Designing an antibody Fv against a Clostridium flagellar protein

The target is a flagellar protein from an unclassified Clostridium, possibly a single domain of it: MNFKKCLRCGCFFSSIDDICPNCAPKDNFEMSKLKNFLTNQVEDASVADISKGTGIDESNINRFMNNKDFIKAVKKEKNNIDINL

The starting Fv, numbered sequentially along each chain, is: VH: EVQLQESGPSLVKPSQTLSLTCSVTGDSVTSGHWSWIRKFPGNKLEYMGYIDRDGDTYYHPSLKSRISITRDTSKNQYYLQLNSVTTEDTATYYCARSSRGYWGQGTSVTVSS VL: DIVLTQSPATLSVTPGDSVSLSCRASQSINQFLHWYQQKSHESPRLLIKYASLLESGIPSRFSGSGSGTDFTLSINSVETEDFGMYFCQQSYNRPATFGGGTKLEIK

The predicted pose of the binder on its target:
């Protein structure tokens, strides 16, 4: 049985995932909020400015921004907005 | 120190294309969002659009059919092309990295017969 | 488009007065509101970013406050060099938009 340390809360849990079940809803909510911010933002804001404007901790912003699937989704949504405008 | 400098014609005839160059020193045109902003007579500012680090462009909807922002990374320049101009396009044009407070000095463009 | 409404259009003051300039957004823009100063024949100068963050090199007599829809630029003890135009700009949603400006002039 393999235990992992949750990347969000640091608690140990049994899963193949990096985020424990207790943290997953908030993690998903924050990823959605960050995606919306990044797809609509006019300027390239710093991680500190993003944290201040979204309420998301910088450590979690950095983790989300290093997720290749997340970044691909942000870029895809930006292209859809430009087409529809 | 980052510096931006606009260059291009000061007079353009109606229906022609306005072409402007922004020369950037002290930073790369691929480092973030690089924008064009214009100020009309009467002090109204309009954010025309930008080119991002990946080379993707984002335009004000009212300009989308006739604006183009491009860049040349080897010259560290980016460009504005505005087609089919009218007298309503008379303005001072600025290139900017506005999130960092960097603006060119502006170039006055008059559209007149 | 997000409309930014600045008031008053003109503010006449004597050097040494303290003043507040208003910017109101047509919808919530959280804290993504920036303040610029522009003097005659000069480029805009960034004063405040993200509603309240003072830009490096800007005198501490400038401050910003607000979030959501109502934003204020405050100048404590106006100096003669502060006269000029002041614009707010939002970066929350595309397209970015500017307010109509407030002219700060000597009484």
């Amino acid at each position: 049985m393999n235990f992992k340390k949750c990347l969000r809360c640091g608690c140990f849990f049994s899963s193949i995932d990096d985020i424990c079940p207790n943290c997953a809803p908030k993690d998903n909510f924050e990823m959605s909020k960050l995606k919306n911010f990044l797809t609509n933002q006019v300027e390239d804001a710093s991680v500190a400015d993003i944290s201040k404007g979204t309420g998301i901790d910088e450590s979690n912003i950095n983790r989300f921004m290093n997720n290749k699937d997340f970044i691909k989704a942000v870029k895809k949504e930006k292209n859809n907005i430009d087409i529809n405008l | 120190e980052v510096q931006l400098q606009e260059s291009g014609p000061s007079l353009v005839k109606p229906s022609q294309t306005l072409s402007l160059t922004c020369s950037v020193t002290g930073d790369s045109v691929t480092s973030g969002h690089w924008s064009w902003i214009r100020k009309f007579p009467g002090n109204k500012l309009e954010y025309m659009g930008y080119i991002d680090r990946d080379g993707d462009t984002y335009y004000h909807p009212s300009l989308k059919s006739r604006i183009s922002i491009t860049r040349d990374t080897s010259k560290n320049q980016y460009y504005l092309q505005l087609n089919s101009v009218t007298t309503e396009d008379t303005a001072t044009y600025y290139c900017a990295r506005s999130s960092r407070g960097y603006w060119g000095q502006g170039t006055s463009v008059t559209v007149s017969s | 488009d997000i409309v930014l409404t600045q008031s008053p259009a003109t503010l006449s003051v004597t050097p040494g007065d303290s003043v507040s300039l208003s910017c109101r957004a047509s919808q919530s823009i959280n804290q993504f509101l920036h303040w610029y100063q522009q003097k005659s024949h000069e480029s805009p100068r960034l004063l405040i970013k993200y509603a309240s963050l003072l830009e490096s090199g800007i005198p501490s007599r400038f401050s910003g406050s607000g979030s959501g829809t109502d934003f204020t630029l405050s100048i404590n003890s106006v100096e003669t060099e502060d006269f000029g135009m002041y614009f707010c700009q939002q970066s929350y949603n595309r397209p970015a938009t500017f307010g109509g400006g407030t002219k700060l002039e000597i009484k």

None of these binders has been made or assayed, so every structure and binding effect is a prediction.

The first variant changes VH arginine 97 to histidine, in CDR-H3, and VL arginine 94 to leucine, in CDR-L3. The starting design, which is the initial template, has no reliable placement on the target, so neither arginine has a known partner. With these changes, predicted binding weakens. The variant also lacks a dependable pose, leaving no contacts to explain the result.

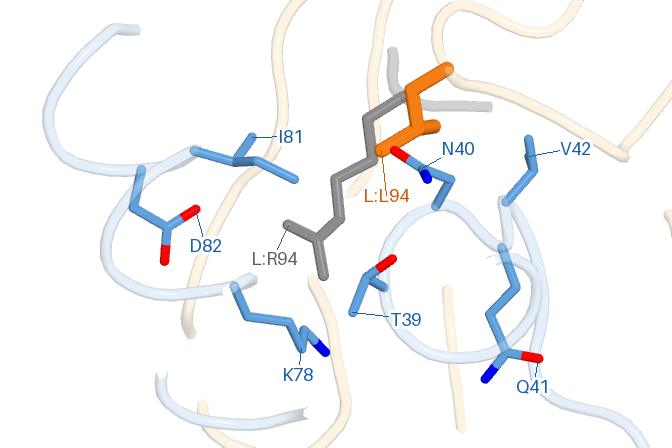
VL arginine 94 to leucine near target Asn40, Val42 and Asp82, with the old side chain gray, the new one orange and target residues blue. Only one of the repeated predictions is pictured each time, with dashes for its possible hydrogen bonds; the text counts only contacts that most of the models share.

The next variant again changes VH arginine 97 to histidine, now with VH serine 98 to arginine, moving a positive charge one step along CDR-H3. Neither old residue has an assignable contact. This variant is predicted to be a weaker binder than the template. Its placement remains uncertain, and so does the cause.

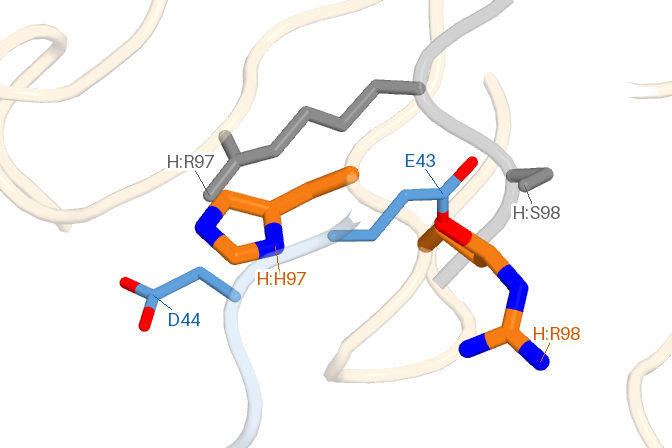
VH arginine 97 to histidine and serine 98 to arginine near target Glu43 and Asp44.

Still on the unplaced starting design, VH histidine 33 changes to tryptophan in CDR-H1, and VL serine 91 to alanine in CDR-L3. The predicted effect is favorable, and the variant becomes the template. A defined complex emerges: VH Trp33 lies along the target loop from Gln41 to Asp44 and hydrogen bonds to target Asp44 and Asp82, while VL Ala91 rests against target Glu43. The broad indole ring may give the loop a surface to settle on, although either change could be responsible.

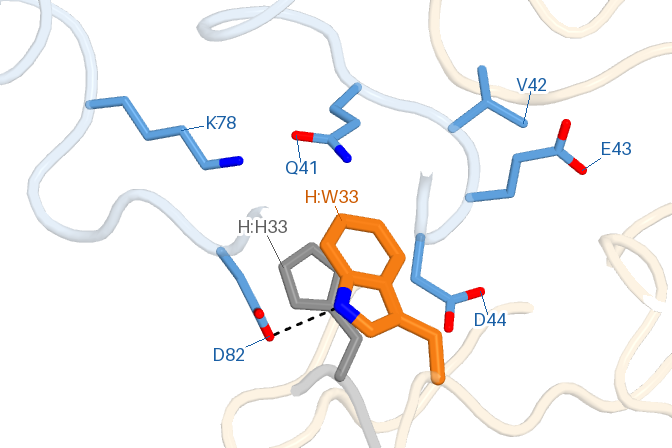
VH histidine 33 to tryptophan with target Gln41 to Asp44, Lys78 and Asp82.

In this template VL Arg94 lies against target Asn40 and Val42 and shares a main-chain hydrogen bond with Asn40. With the change of VL arginine 94 to histidine, modelled binding weakens. Histidine touches only Val42, and the Fv shifts, trading several hydrogen bonds for new contacts that include target Lys75 and Lys78. The shorter, stiffer side chain probably holds CDR-L3 less well against Asn40.

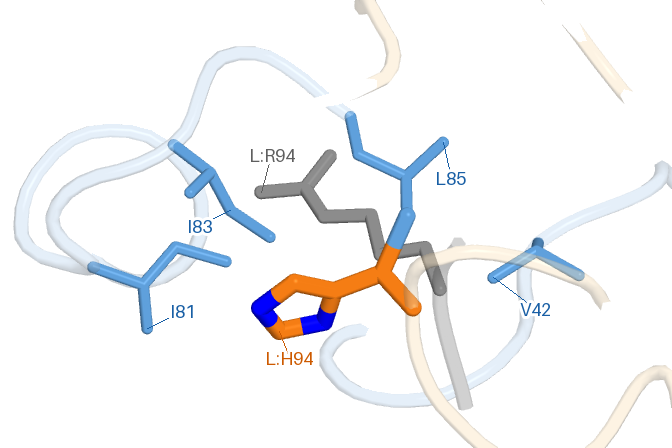
VL arginine 94 to histidine near target Val42 and Ile81, with the old binder laid onto the new pose.

The next change, VL leucine 53 to tryptophan, replaces a CDR-L2 residue that touches only target Lys52. The variant is predicted to bind more strongly and takes over as template. Tryptophan spans target Asp49, Lys52 and Gly53, and a large flat ring plausibly covers this helix face better than leucine. The pose also moves, giving up some hydrogen bonds and bringing VH Asp52 and Asp54 into salt bridges with target Lys75.

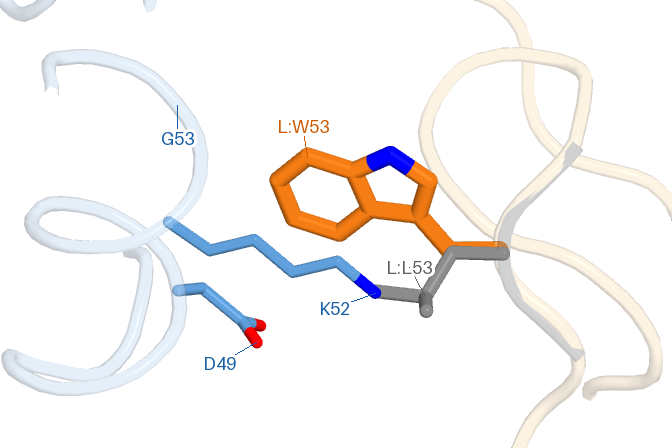
VL leucine 53 to tryptophan with target Asp49, Lys52 and Gly53, the old binder laid onto the new pose.

Two changes follow in CDR-H2: VH aspartate 54 to lysine and VH tyrosine 58 to leucine. The aspartate pairs with target Lys75, and the tyrosine only grazes target Asp82. The computed effect is unfavorable. VH Lys54 hydrogen bonds to the backbone of target Ile81, and VH Leu58 finds no lasting partner. In the shifted pose, VH Asp52 and Asp56 also lose their bridges to Lys75, and VH Asp52 approaches the like charge of target Asp82. The charge reversal may be the cause, but it is not tested alone.

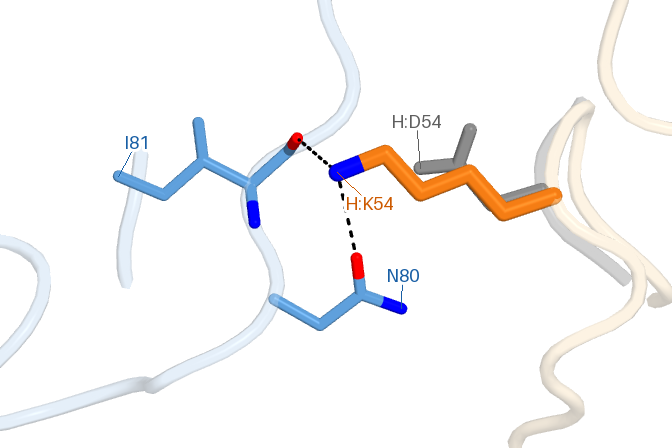
VH aspartate 54 to lysine near target Asn80 and Ile81, with the old binder laid onto the new pose.

Another variant changes VL glutamine 31 to serine, in CDR-L1, and VL tyrosine 50 to leucine, in CDR-L2. The glutamine has no stable contact, and the tyrosine leans on target Phe37. With this pair, predicted binding improves, and both changes enter the template. VL Ser31 sits against target Gly53 with a main-chain hydrogen bond, while VL Leu50 meets target Asp49 and Lys52 and makes a backbone hydrogen bond to the latter. Smaller side chains may let the loops approach the helix where glycine leaves it open. The pose shifts and the bridges from VH Asp52 and Asp54 to target Lys75 disappear, so these seem dispensable.

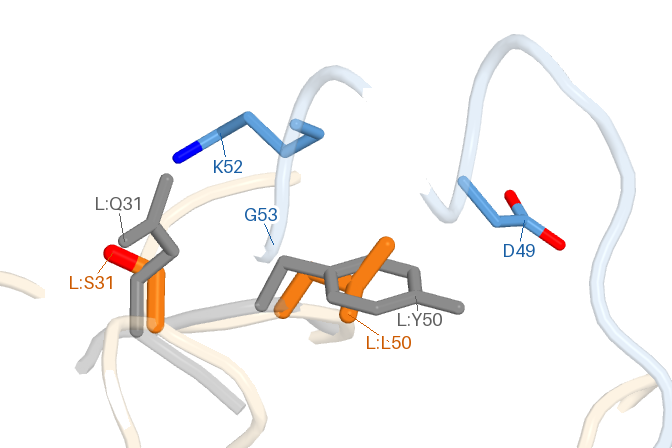
VL tyrosine 50 to leucine and glutamine 31 to serine with target Asp49, Lys52 and Gly53, the old binder laid onto the new pose.

The same CDR-L2 position, in contact with target Asp49 and Lys52, next changes from VL leucine 50 to serine. This variant is expected to bind more weakly than the template. Serine still touches Lys52 but loses Asp49 and the hydrogen bond, suggesting that the site needs some nonpolar bulk.

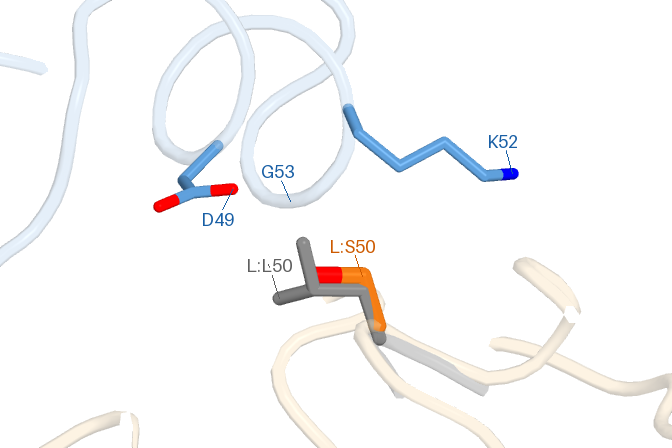
VL leucine 50 to serine with target Asp49, Lys52 and Gly53.

In CDR-L3, VL arginine 94 changes to glycine and VL alanine 96 to arginine. The old arginine holds target Asn40 and Val42 and now also forms a salt bridge with target Asp82, while the alanine touches Val42. The predicted effect is strongly unfavorable, and no reliable pose survives. Glycine may loosen the loop, and a bulky charged residue may fit poorly against valine, but the two effects cannot be separated.

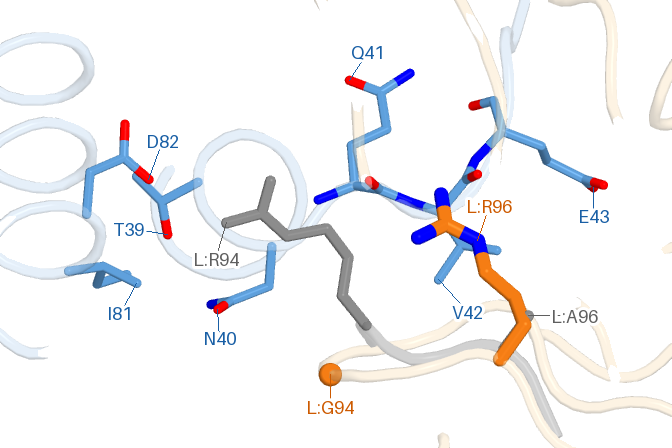
VL arginine 94 to glycine and alanine 96 to arginine near target Asn40, Val42 and Asp82, with the variant laid onto the earlier design's pose.

The next variant changes VH serine 99 to arginine, in CDR-H3, and VL asparagine 93 to threonine, in CDR-L3. The serine touches target Glu43 and hydrogen bonds to the Asp44 backbone, and the asparagine rests on target Asn40. With both changes, predicted binding holds about steady, and the template stays. VH Arg99 reaches target Asp44 and Ala45 and forms a salt bridge with Asp49, whereas VL Thr93 only brushes target Asn40 and Val42. Gains and losses may cancel, or the new bridge may be worth little.

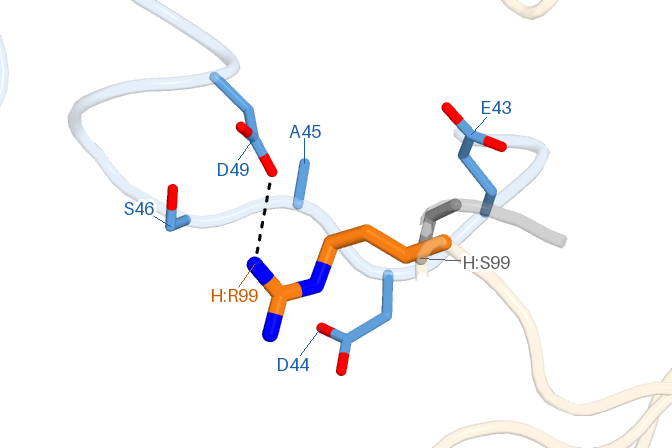
VH serine 99 to arginine with target Glu43, Asp44, Ala45 and Asp49.

Next come VL lysine 49 to glycine, in the framework, and VL arginine 94 to proline. The lysine pairs with target Asp49, and the arginine with target Asp82, besides its hold on Asn40 and Val42. The variant is predicted to be a far weaker binder. It has no dependable placement. Removing both salt-bridging side chains is a plausible cause, and proline may also distort CDR-L3.

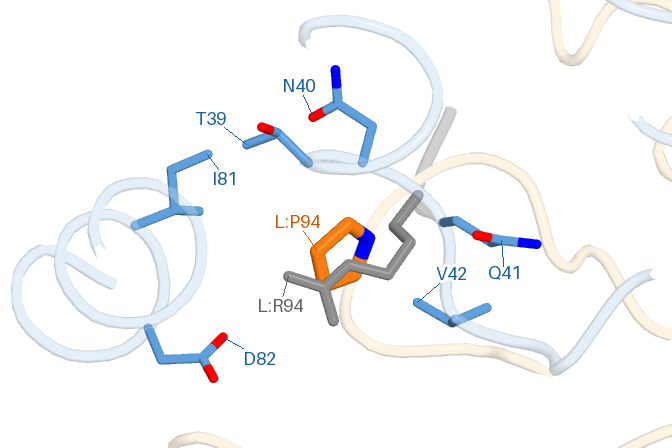
VL arginine 94 to proline near target Asn40, Val42 and Asp82.

A single change in CDR-L1, VL phenylalanine 32 to glutamine, removes a ring that sits against target Phe37, Gly53 and Thr54. The modelled effect is strongly unfavorable. Glutamine keeps Phe37 and Gly53 but loses Thr54, and VL Leu50 loses its hydrogen bond to target Lys52. A flexible polar side chain probably fills this largely nonpolar patch between helices poorly.

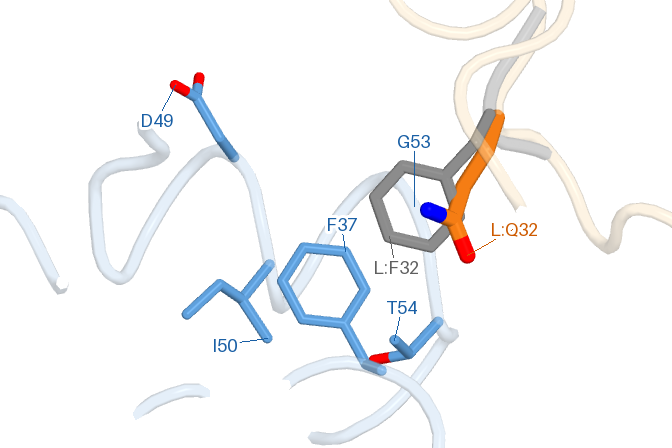
VL phenylalanine 32 to glutamine with target Phe37, Gly53 and Thr54.

Another variant changes VL asparagine 30 to leucine, in CDR-L1, and VL asparagine 93 to lysine. The former makes only glancing contact with target Lys33 and Gly53, and the latter touches target Asn40. With these changes, predicted binding improves, giving a new template. VL Leu30 settles against target Lys33 and Thr54, where the lysine's carbon chain and the threonine's methyl group could suit it. VL Lys93 simply keeps the Asn40 contact, so leucine is the likelier contributor, though neither is tested alone.

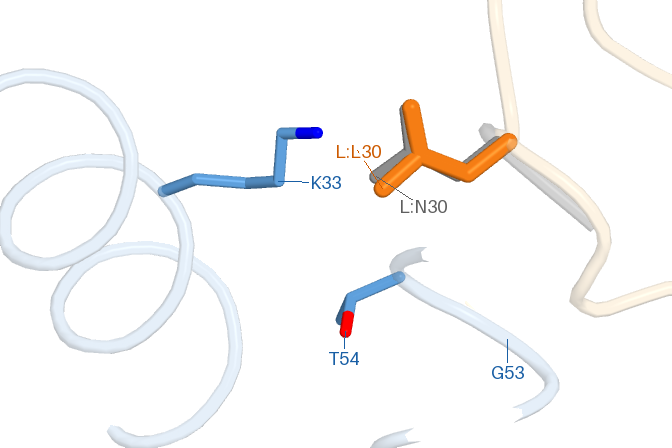
VL asparagine 30 to leucine with target Lys33, Gly53 and Thr54.

The next changes are VH tryptophan 33 to tyrosine and VL lysine 93 to valine, replacing residues that touch the target's Gln41 to Asp44 loop and its Asn40, respectively. The variant is predicted to bind about as well as the template, which is retained. Tyrosine covers the same stretch and makes a backbone hydrogen bond to Asp44, and valine still meets Asn40. Either large aromatic seems to serve at VH 33, and VL 93 appears tolerant.

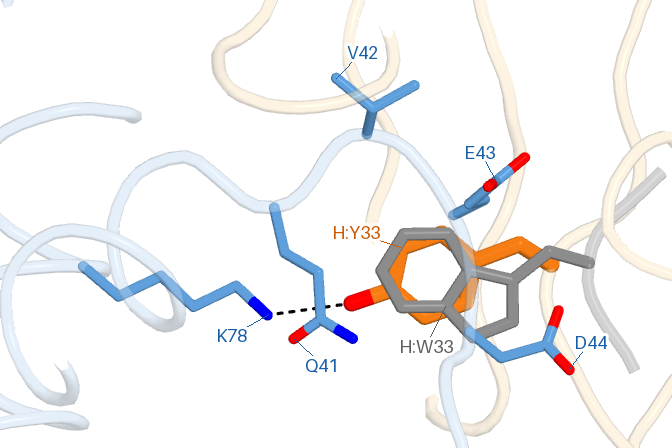
VH tryptophan 33 to tyrosine with target Gln41 to Asp44 and Lys78.

A further variant changes VH serine 99 to lysine and VL phenylalanine 32 to histidine. The serine touches target Glu43, and the phenylalanine covers target Phe37, Gly53 and Thr54. The predicted effect is strongly unfavorable. VH Lys99 gains a salt bridge with target Asp49, but VL His32, like glutamine before it, loses Thr54. Since the variant with arginine at VH 99 holds steady, the smaller, more polar ring is the likelier cause.

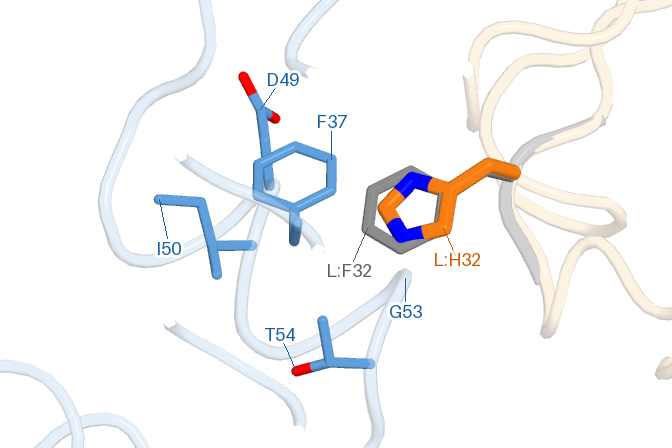
VL phenylalanine 32 to histidine with target Phe37, Gly53 and Thr54.

The best design carries VH Trp33 and VL Leu30, Ser31, Leu50, Trp53, Ala91 and Lys93. It has a confidently modelled interface and is predicted to bind far better than the start: VH: EVQLQESGPSLVKPSQTLSLTCSVTGDSVTSGWWSWIRKFPGNKLEYMGYIDRDGDTYYHPSLKSRISITRDTSKNQYYLQLNSVTTEDTATYYCARSSRGYWGQGTSVTVSS VL: DIVLTQSPATLSVTPGDSVSLSCRASQSILSFLHWYQQKSHESPRLLIKLASWLESGIPSRFSGSGSGTDFTLSINSVETEDFGMYFCQQAYKRPATFGGGTKLEIK

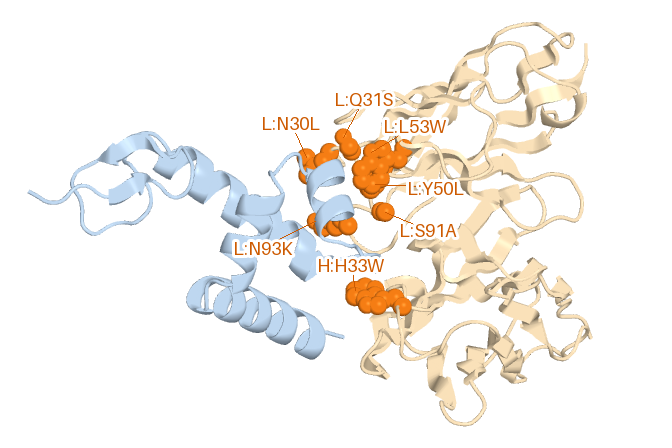
The final complex, with the target pale blue, the binder pale orange and side chains that differ from the start as orange spheres.

The predictions favor a binder that covers both the target's Gln41 to Asp44 loop and the neighboring helices. On the loop, they favor tryptophan or tyrosine at VH 33, small residues at VL 91 and 96, and arginine at VL 94 beside target Asn40. On the helices, they favor phenylalanine at VL 32 against target Phe37, Gly53 and Thr54, flanked by leucine at VL 30 and serine at VL 31. Leucine at VL 50 and tryptophan at VL 53 cover target Lys52, while VL Lys49 and VH Arg53 pair with target Asp49 and Asp44.

The predictions disfavor polar replacements at VL 32, serine at VL 50, and every variant tried that gives up VL Arg94. Adding a positive charge at VH 99 brings no evident gain. For this target, close packing appears to matter more than extra salt bridges.